Engineer: An aspartate on one of the target's helices stands out, with two arginines of the starting nanobody reaching toward it. The target is 4a-hydroxytetrahydrobiopterin dehydratase from Pectobacteriaceae.

Its sequence is: MSDSKNPSPLTDNDIQDLLNEFSNCKMDYSNGVSKVIQKFKFSNYLDSLKFLLLIGNKIDSMQHHPKIICEWDHLTLEWWTHSSRTLTSIDALMVRETQTIFRSFLSNK

The starting nanobody is: QVQLVESGGGLVQAEGSLRLSCLVSGDVTLLGLLGWYRQAPGKQREFVARIGSFDSTRYADSVRGRFTISKDNSKKTLYLQMGSLQPEDTAVYYCRLLYIYEYWGQGTQVTVSS

In silico complex, binder last:
Amino acid sequence: MSDSKNPSPLTDNDIQDLLNEFSNCKMDYSNGVSKVIQKFKFSNYLDSLKFLLLIGNKIDSMQHHPKIICEWDHLTLEWWTHSSRTLTSIDALMVRETQTIFRSFLSNK
Amino acid sequence: QVQLVESGGGLVQAEGSLRLSCLVSGDVTLLGLLGWYRQAPGKQREFVARIGSFDSTRYADSVRGRFTISKDNSKKTLYLQMGSLQPEDTAVYYCRLLYIYEYWGQGTQVTVSS
């Protein structure tokens, strides 16, 4: 039973489960840190900005910020936990939260 | 405070069935990774099954085809339907939630007699 105030480091199985769950996610290693790269595609730029605002609300409420790259046809999020310089449970949660928001976003079009 | 409470364990004869429940309480949703693990005496805790946010599932080879994991988001409850139980399924069963933090329940004993 964890009573720590820090998110838990992800096990290899946790990472495997996450990547198997979402085909738009992949691992990347840069600057000595493992990251999850998550890409969302859009048919128009304004929809990508609207989606970005929706996930921005969640990111702010959770106080866990990814690197965000917005291009004309997709939005890329890079997740890792800066304080531990690794992937932790909150990175996996944010991937799942943003996927849920995206699923709802597409359904409401 | 997040709490996970397992229930539904007990003594059952071989080839019998049990349904385990894990009630999740506190300020969390079932968007985290939920799973069942088990630990027999003298052995390491082992993976049994997990269910993802969009209901994707994965099972240990030893239980595939006999156990079914499911969840009810409105009741914040994780389930494990166990069928065709054998003595080697005897263990303490734990539920796990990977959310902001890693959470574990206290476990529920399952004993399968021949």
């Amino acid at each position: 039973m964890s009573d720590s105030k820090n998110p838990s480091p992800l096990t290899d199985n946790d990472i495997q489960d996450l990547l198997n769950e979402f085909s738009n996610c992949k691992m990347d290693y840069s600057n000595g840190v493992s990251k999850v790269i998550q890409k969302f595609k859009f048919s128009n730029y304004l929809d990508s900005l609207k989606f970005l605002l929706l996930i921005g609300n969640k990111i702010d409420s959770m106080q866990h910020h990814p690197k965000i790259i917005c291009e004309w046809d997709h939005l890329t999020l890079e997740w890792w936990t800066h304080s531990s310089r690794t992937l932790t449970s909150i990175d996996a949660l944010m991937v799942r939260e943003t996927q849920t928001i995206f699923r709802s976003f597409l359904s409401n079009k | 405070q997040v709490q996970l409470v397992e229930s539904g364990g007990g003594l059952v004869q071989a080839e019998g069935s049990l349904r385990l429940s894990c009630l999740v309480s506190g300020d969390v949703t079932l968007l985290g990774l939920l799973g069942w693990y088990r630990q027999a005496p003298g052995k390491q805790r082992e993976f049994v099954a997990r269910i993802g946010s969009f209901d994707s599932t994965r099972y240990a080879d030893s239980v595939r085809g006999r156990f079914t994991i499911s969840k009810d988001n409105s009741k914040k409850t994780l389930y494990l339907q166990m069928g065709s139980l054998q003595p080697e399924d005897t263990a303490v069963y734990y539920c796990r939630l990977l959310y902001i933090y890693e959470y574990w329940g206290q476990g529920t004993q399952v004993t399968v007699s021949s």

How do they meet?

Analyst: All the structures and outcomes here come from computation, so they are plausible but untested. The binder's three CDR loops cover a largely helical surface and a loop near the target's N-terminus. Numbering is sequential along each chain, with no antibody scheme, and both chains have an Arg96.

Engineer: The first round puts asparagine in place of Arg50, in the binder's CDR2. What happens?

Analyst: It is a predicted gain, and is carried forward. The arginine's salt bridge and packing with target Asp17 give way to a hydrogen bond, and binder Ser53 adds a hydrogen bond to target Glu21. Binder Arg58 already pairs with Asp17, so a compact, neutral partner may suit it better than a second positive charge.

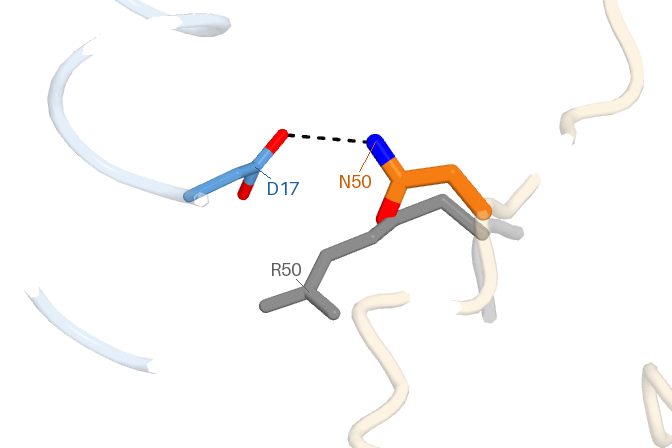
Asparagine in place of binder Arg50 beside target Asp17, with the old side chain gray, the new one orange and the target residue blue. The close-ups each come from a single predicted structure, whose polar contacts are dashed; some don't hold up in repeat predictions, and the text doesn't count them.

Engineer: What about leucine in place of Ser53, also in CDR2?

Analyst: That is a poorer predicted binder than the best design so far. Leucine still rests against target Arg96 but loses serine's hydrogen bonds to target Glu21. Next door, binder Phe54 loses its hold on target Glu21 and Thr100. Some packing appears elsewhere, but the larger side chain may unsettle this turn.

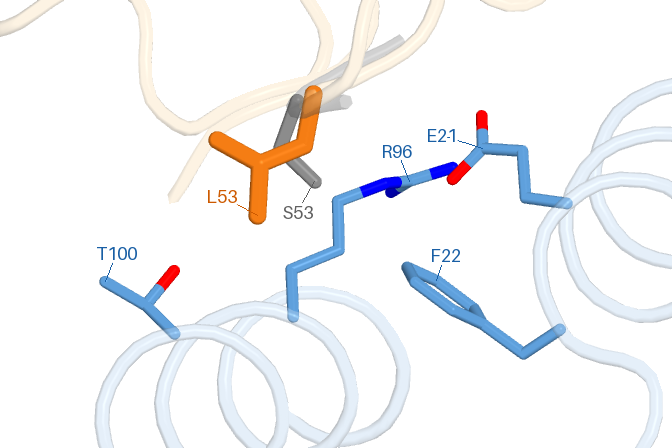
Leucine in place of binder Ser53, with target Glu21, Phe22, Arg96 and Thr100.

Engineer: Suppose each CDR changes: isoleucine in place of Leu33, tyrosine in place of Phe54 and phenylalanine in place of Tyr101.

Analyst: The predicted effect is strongly negative, and no reliable bound arrangement emerges. Beforehand, binder Leu33 meets target Arg96, binder Phe54 sits among target Phe22, Gln99, Thr100 and Arg103, and binder Tyr101 lies along target Lys5, Asn6 and Pro7. Moving a branch, adding a hydroxyl and removing another could each disturb the fit, and their effects can't be separated.

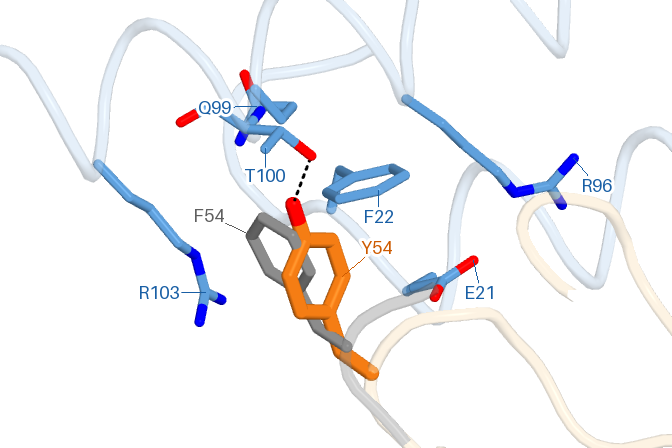
Tyrosine in place of binder Phe54, with target Glu21, Phe22, Arg96, Gln99, Thr100 and Arg103.

Engineer: And tyrosine in place of Ser56 in CDR2, with tryptophan in place of Tyr99 and serine in place of Tyr101 in CDR3?

Analyst: Together they are expected to hurt badly, leaving the binder's placement uncertain. Binder Ser56 only grazes target Glu21, while binder Tyr99 leans on target Leu93. Added bulk at either spot might be responsible, as might removing the ring that covers the target's N-terminal loop.

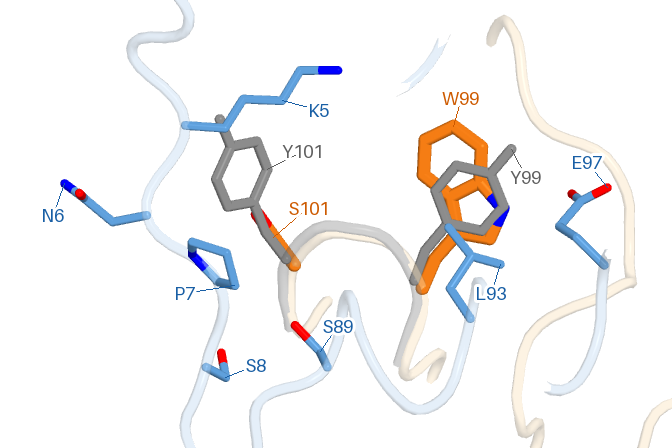
Serine in place of binder Tyr101 and tryptophan in place of binder Tyr99, with target residues including Lys5, Asn6, Pro7 and Leu93.

Engineer: How does tyrosine in place of Arg58, in CDR2, fare alone?

Analyst: It is a large predicted loss, with no trustworthy complex to inspect. The arginine forms a salt bridge with target Asp17, which a neutral ring cannot do. With asparagine at binder position 50, this probably leaves the aspartate without a positive partner.

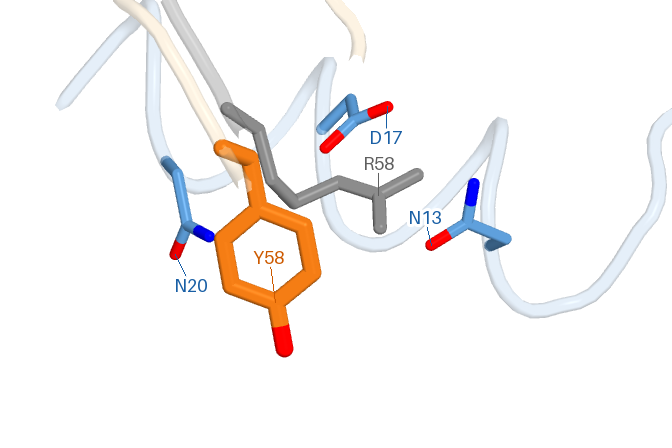
Tyrosine in place of binder Arg58, with target Asn13, Asp17 and Asn20.

Engineer: What about histidine in place of the binder's Arg96, in CDR3?

Analyst: That design is predicted to bind far more weakly, and finds no convincing position on the target. The arginine makes a salt bridge to target Asp14. Histidine is shorter and mostly uncharged at neutral pH, so it likely lacks both the reach and the charge.

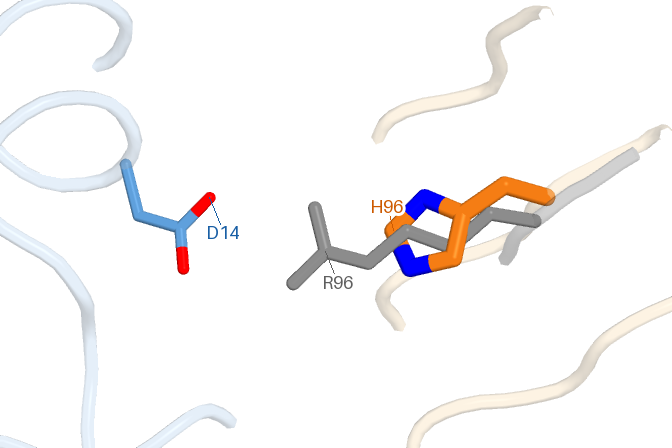
Histidine in place of binder Arg96, with target Asp14.

Engineer: Back in CDR2, what does isoleucine in place of Phe54 do?

Analyst: The predicted effect is neutral, so phenylalanine stays. Isoleucine keeps the backbone hydrogen bond to target Glu21 and the contacts with target Phe22 and Arg103, and trades target Gln99 and Thr100 for packing against Glu21. This patch apparently accepts a hydrophobic side chain without a ring.

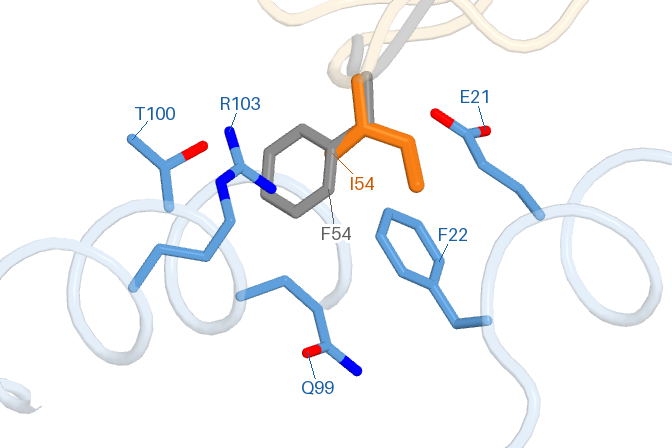
Isoleucine in place of binder Phe54, with target Glu21, Phe22, Gln99, Thr100 and Arg103.

Engineer: And phenylalanine in place of Leu98, in CDR3?

Analyst: It is a much poorer predicted binder, without a dependable docked structure. The leucine fits against target Asp14 and Ser89. Both side chains are hydrophobic, so the likely trouble is a rigid ring too large for that space.

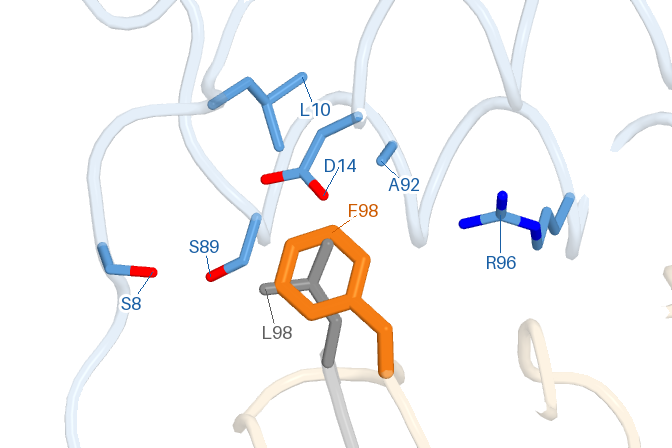
Phenylalanine in place of binder Leu98, with target Ser8, Leu10, Asp14, Ser89, Ala92 and Arg96.

Engineer: In CDR1, what comes of valine in place of Leu31?

Analyst: It is expected to help, and joins Asn50 in the best design so far. Valine keeps the contact with target Glu97 and adds target Arg96. Elsewhere, binder Leu98 reaches target Leu10, though binder Ser53 gives up its added hydrogen bond to target Glu21. A shorter side chain may let the binder settle more snugly against the helix.

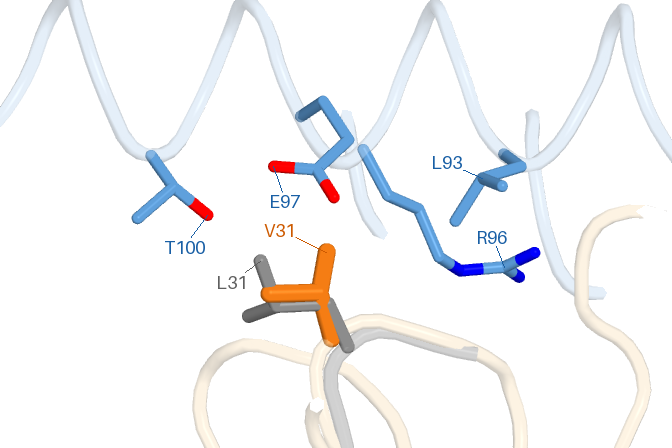
Valine in place of binder Leu31, with target Leu93, Arg96, Glu97 and Thr100.

Engineer: How about aspartate in place of Glu102, in CDR3?

Analyst: Predicted binding is about unchanged, and the replacement isn't kept in this round. Glutamate brushes target Ser8 and Ser89, and aspartate only Ser8. Binder Leu33 gains contact with target Asp17, and binder Ile100 with target Leu93, to no clear benefit. The acid's length seems unimportant at this edge.

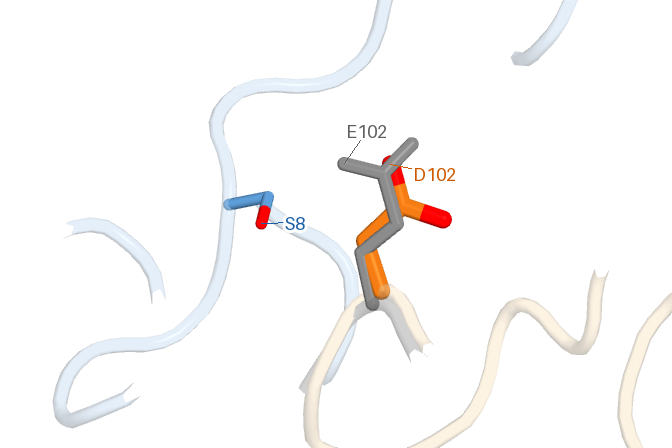
Aspartate in place of binder Glu102, with target Ser8.

Engineer: What does tyrosine in place of the binder's Arg96 give?

Analyst: A large predicted loss. The salt bridge to target Asp14 dwindles to a glancing touch, and binder Leu98 loses target Leu10. New packing by binder Leu33 and Glu102 doesn't compensate. Taken with histidine, this suggests the position needs a long, positive side chain.

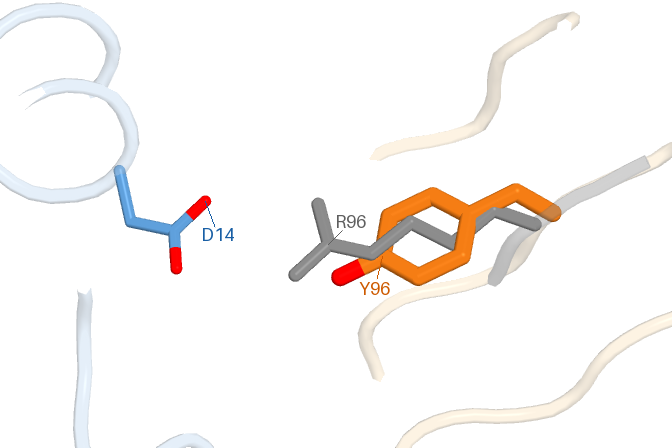
Tyrosine in place of binder Arg96, with target Asp14.

Engineer: This round combines methionine in place of Leu34 in CDR1, alanine in place of Ser53 and aspartate in place of Glu102. What is the result?

Analyst: The design is predicted to bind more tightly, and all three are carried forward. Neither residue at binder position 34 touches the target steadily, and position 102 remains marginal. Alanine stays against target Arg96 but loses the backbone hydrogen bond to target Glu21. These contacts don't explain the gain, and no single replacement can take the credit.

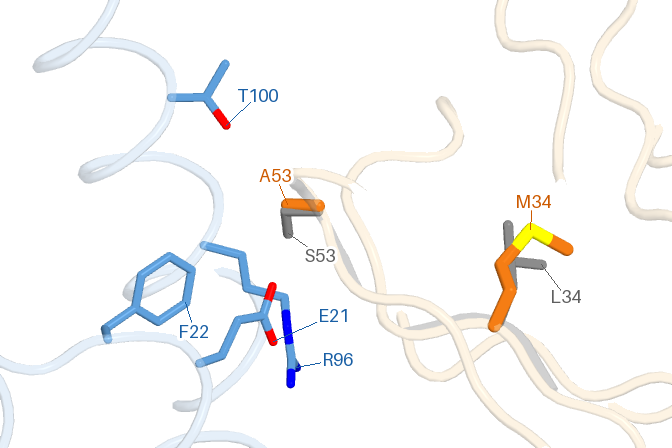
Alanine in place of binder Ser53 and methionine in place of binder Leu34, with target Glu21, Phe22, Arg96 and Thr100.

Engineer: What about leucine in place of Asn50?

Analyst: The predicted effect is negative. Leucine is similar in size and touches target Asp17, but cannot make asparagine's hydrogen bond. A nonpolar group is probably a poor neighbour for that carboxylate.

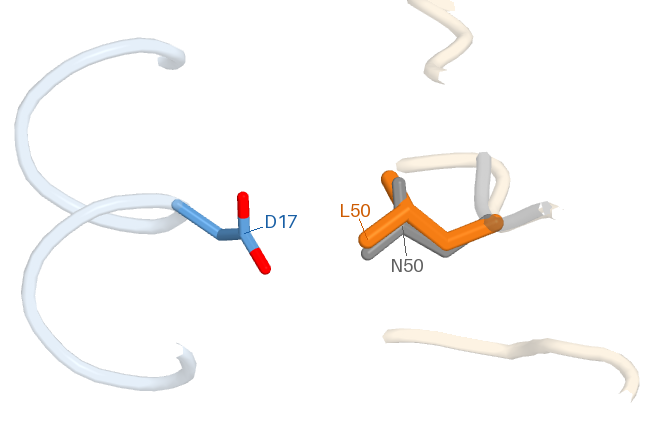
Leucine in place of binder Asn50, with target Asp17.

Engineer: And tyrosine in place of Thr29, in CDR1?

Analyst: That is expected to hurt a great deal. Threonine only skims target Glu97, tyrosine makes no lasting contact, and binder Ala53 comes away from target Arg96. Such small changes hardly explain the size of the loss, though the ring might reshape the loop.

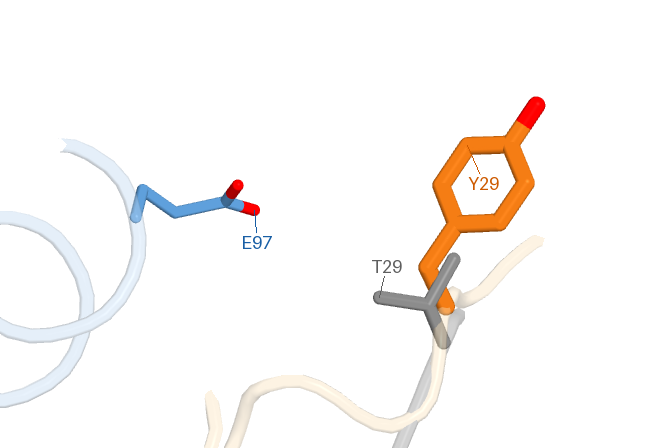
Tyrosine in place of binder Thr29, with target Glu97.

Engineer: How does phenylalanine in place of Leu98 fare on the best design so far, now that other positions differ?

Analyst: It is again predicted to bind far more weakly, with no credible placement. The leucine here nestles against target Leu10 as well as Asp14 and Ser89. The same result in both backgrounds supports the idea of a tight space.

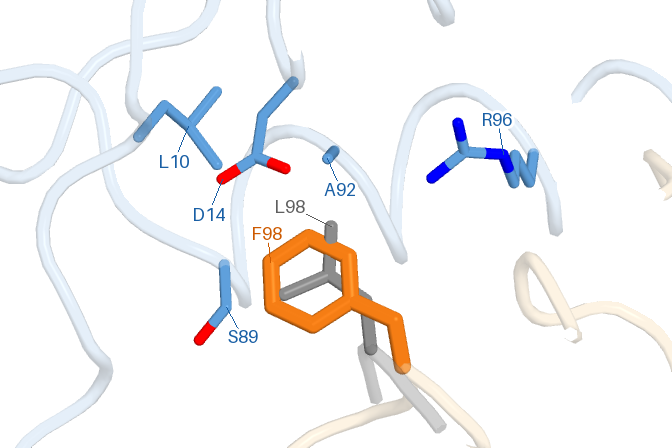
Phenylalanine in place of binder Leu98, with target Leu10, Asp14, Ser89, Ala92 and Arg96.

Engineer: What about lysine in place of Tyr101, in CDR3?

Analyst: The predicted loss is large, and the bound structure becomes uncertain. Tyrosine lies across target Lys5, Asn6 and Pro7 and hydrogen-bonds to the backbone of Lys5. Lysine lacks the flat surface that likely suits the proline, and its charge may be unwelcome near target Lys5.

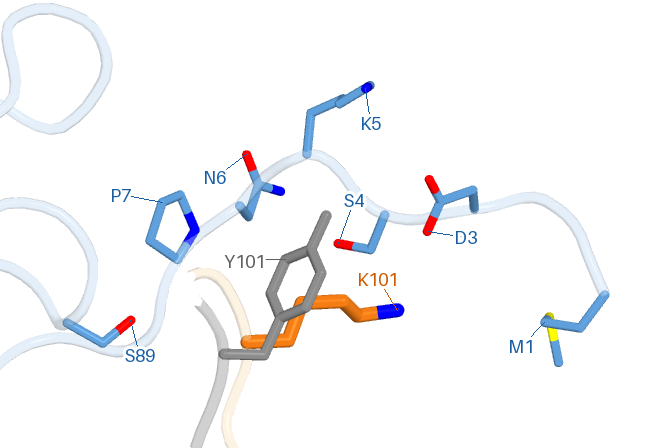
Lysine in place of binder Tyr101, with target residues including Lys5, Asn6, Pro7 and Ser89.

Engineer: And tyrosine in place of Asn50?

Analyst: It is a far poorer predicted binder. The ring presses against target Asp17, and the hydrogen bond is gone despite tyrosine's hydroxyl. Asparagine outdoes arginine, leucine and tyrosine here, which suggests a need to be both compact and polar.

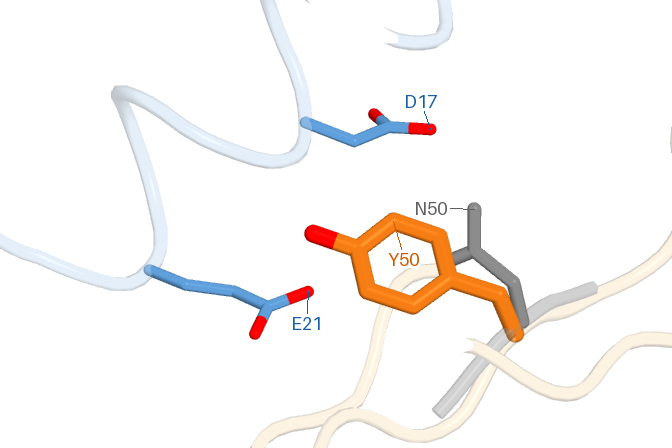
Tyrosine in place of binder Asn50, with target Asp17 and Glu21.

Engineer: Which design is best overall?

Analyst: The one carrying Val31, Met34, Asn50, Ala53 and Asp102. It is a far better predicted binder than the starting nanobody, and its interface is modelled with confidence.

Its sequence is: QVQLVESGGGLVQAEGSLRLSCLVSGDVTLVGLMGWYRQAPGKQREFVANIGAFDSTRYADSVRGRFTISKDNSKKTLYLQMGSLQPEDTAVYYCRLLYIYDYWGQGTQVTVSS

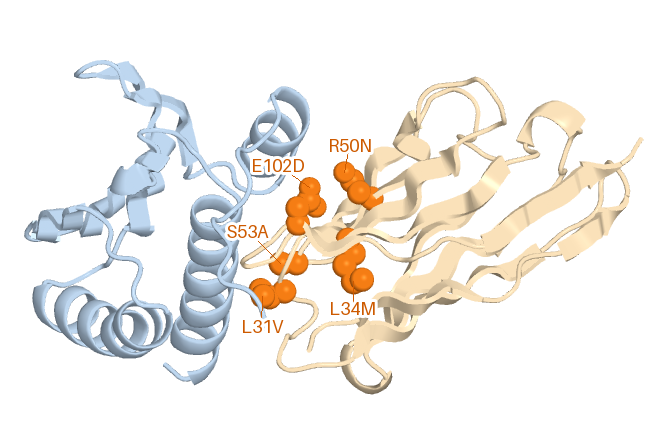
The whole final complex, with the target pale blue, the binder pale orange and the side chains that differ from the start as orange spheres.

Engineer: So what does this target want from a binder?

Analyst: The predictions favor a positive partner for each of two target aspartates: binder Arg96 for Asp14 and binder Arg58 for Asp17, with a compact hydrogen-bond donor at binder position 50. In CDR3 they favor Leu98 beside target Leu10 and Tyr101 along the target's N-terminal loop. Binder Tyr99 covers target Leu93, and binder Ile100 meets target Met62 and Ser89, though neither is varied alone.

Around target Arg96, they favor valine at binder position 31 and a small residue at 53, alongside binder Leu33. Binder position 54 takes phenylalanine or isoleucine against target Phe22. They argue against giving up the salt bridges of binder Arg58 or Arg96, putting leucine at position 50, adding bulk at 29, 50, 53 or 98, and taking the tyrosine from 101.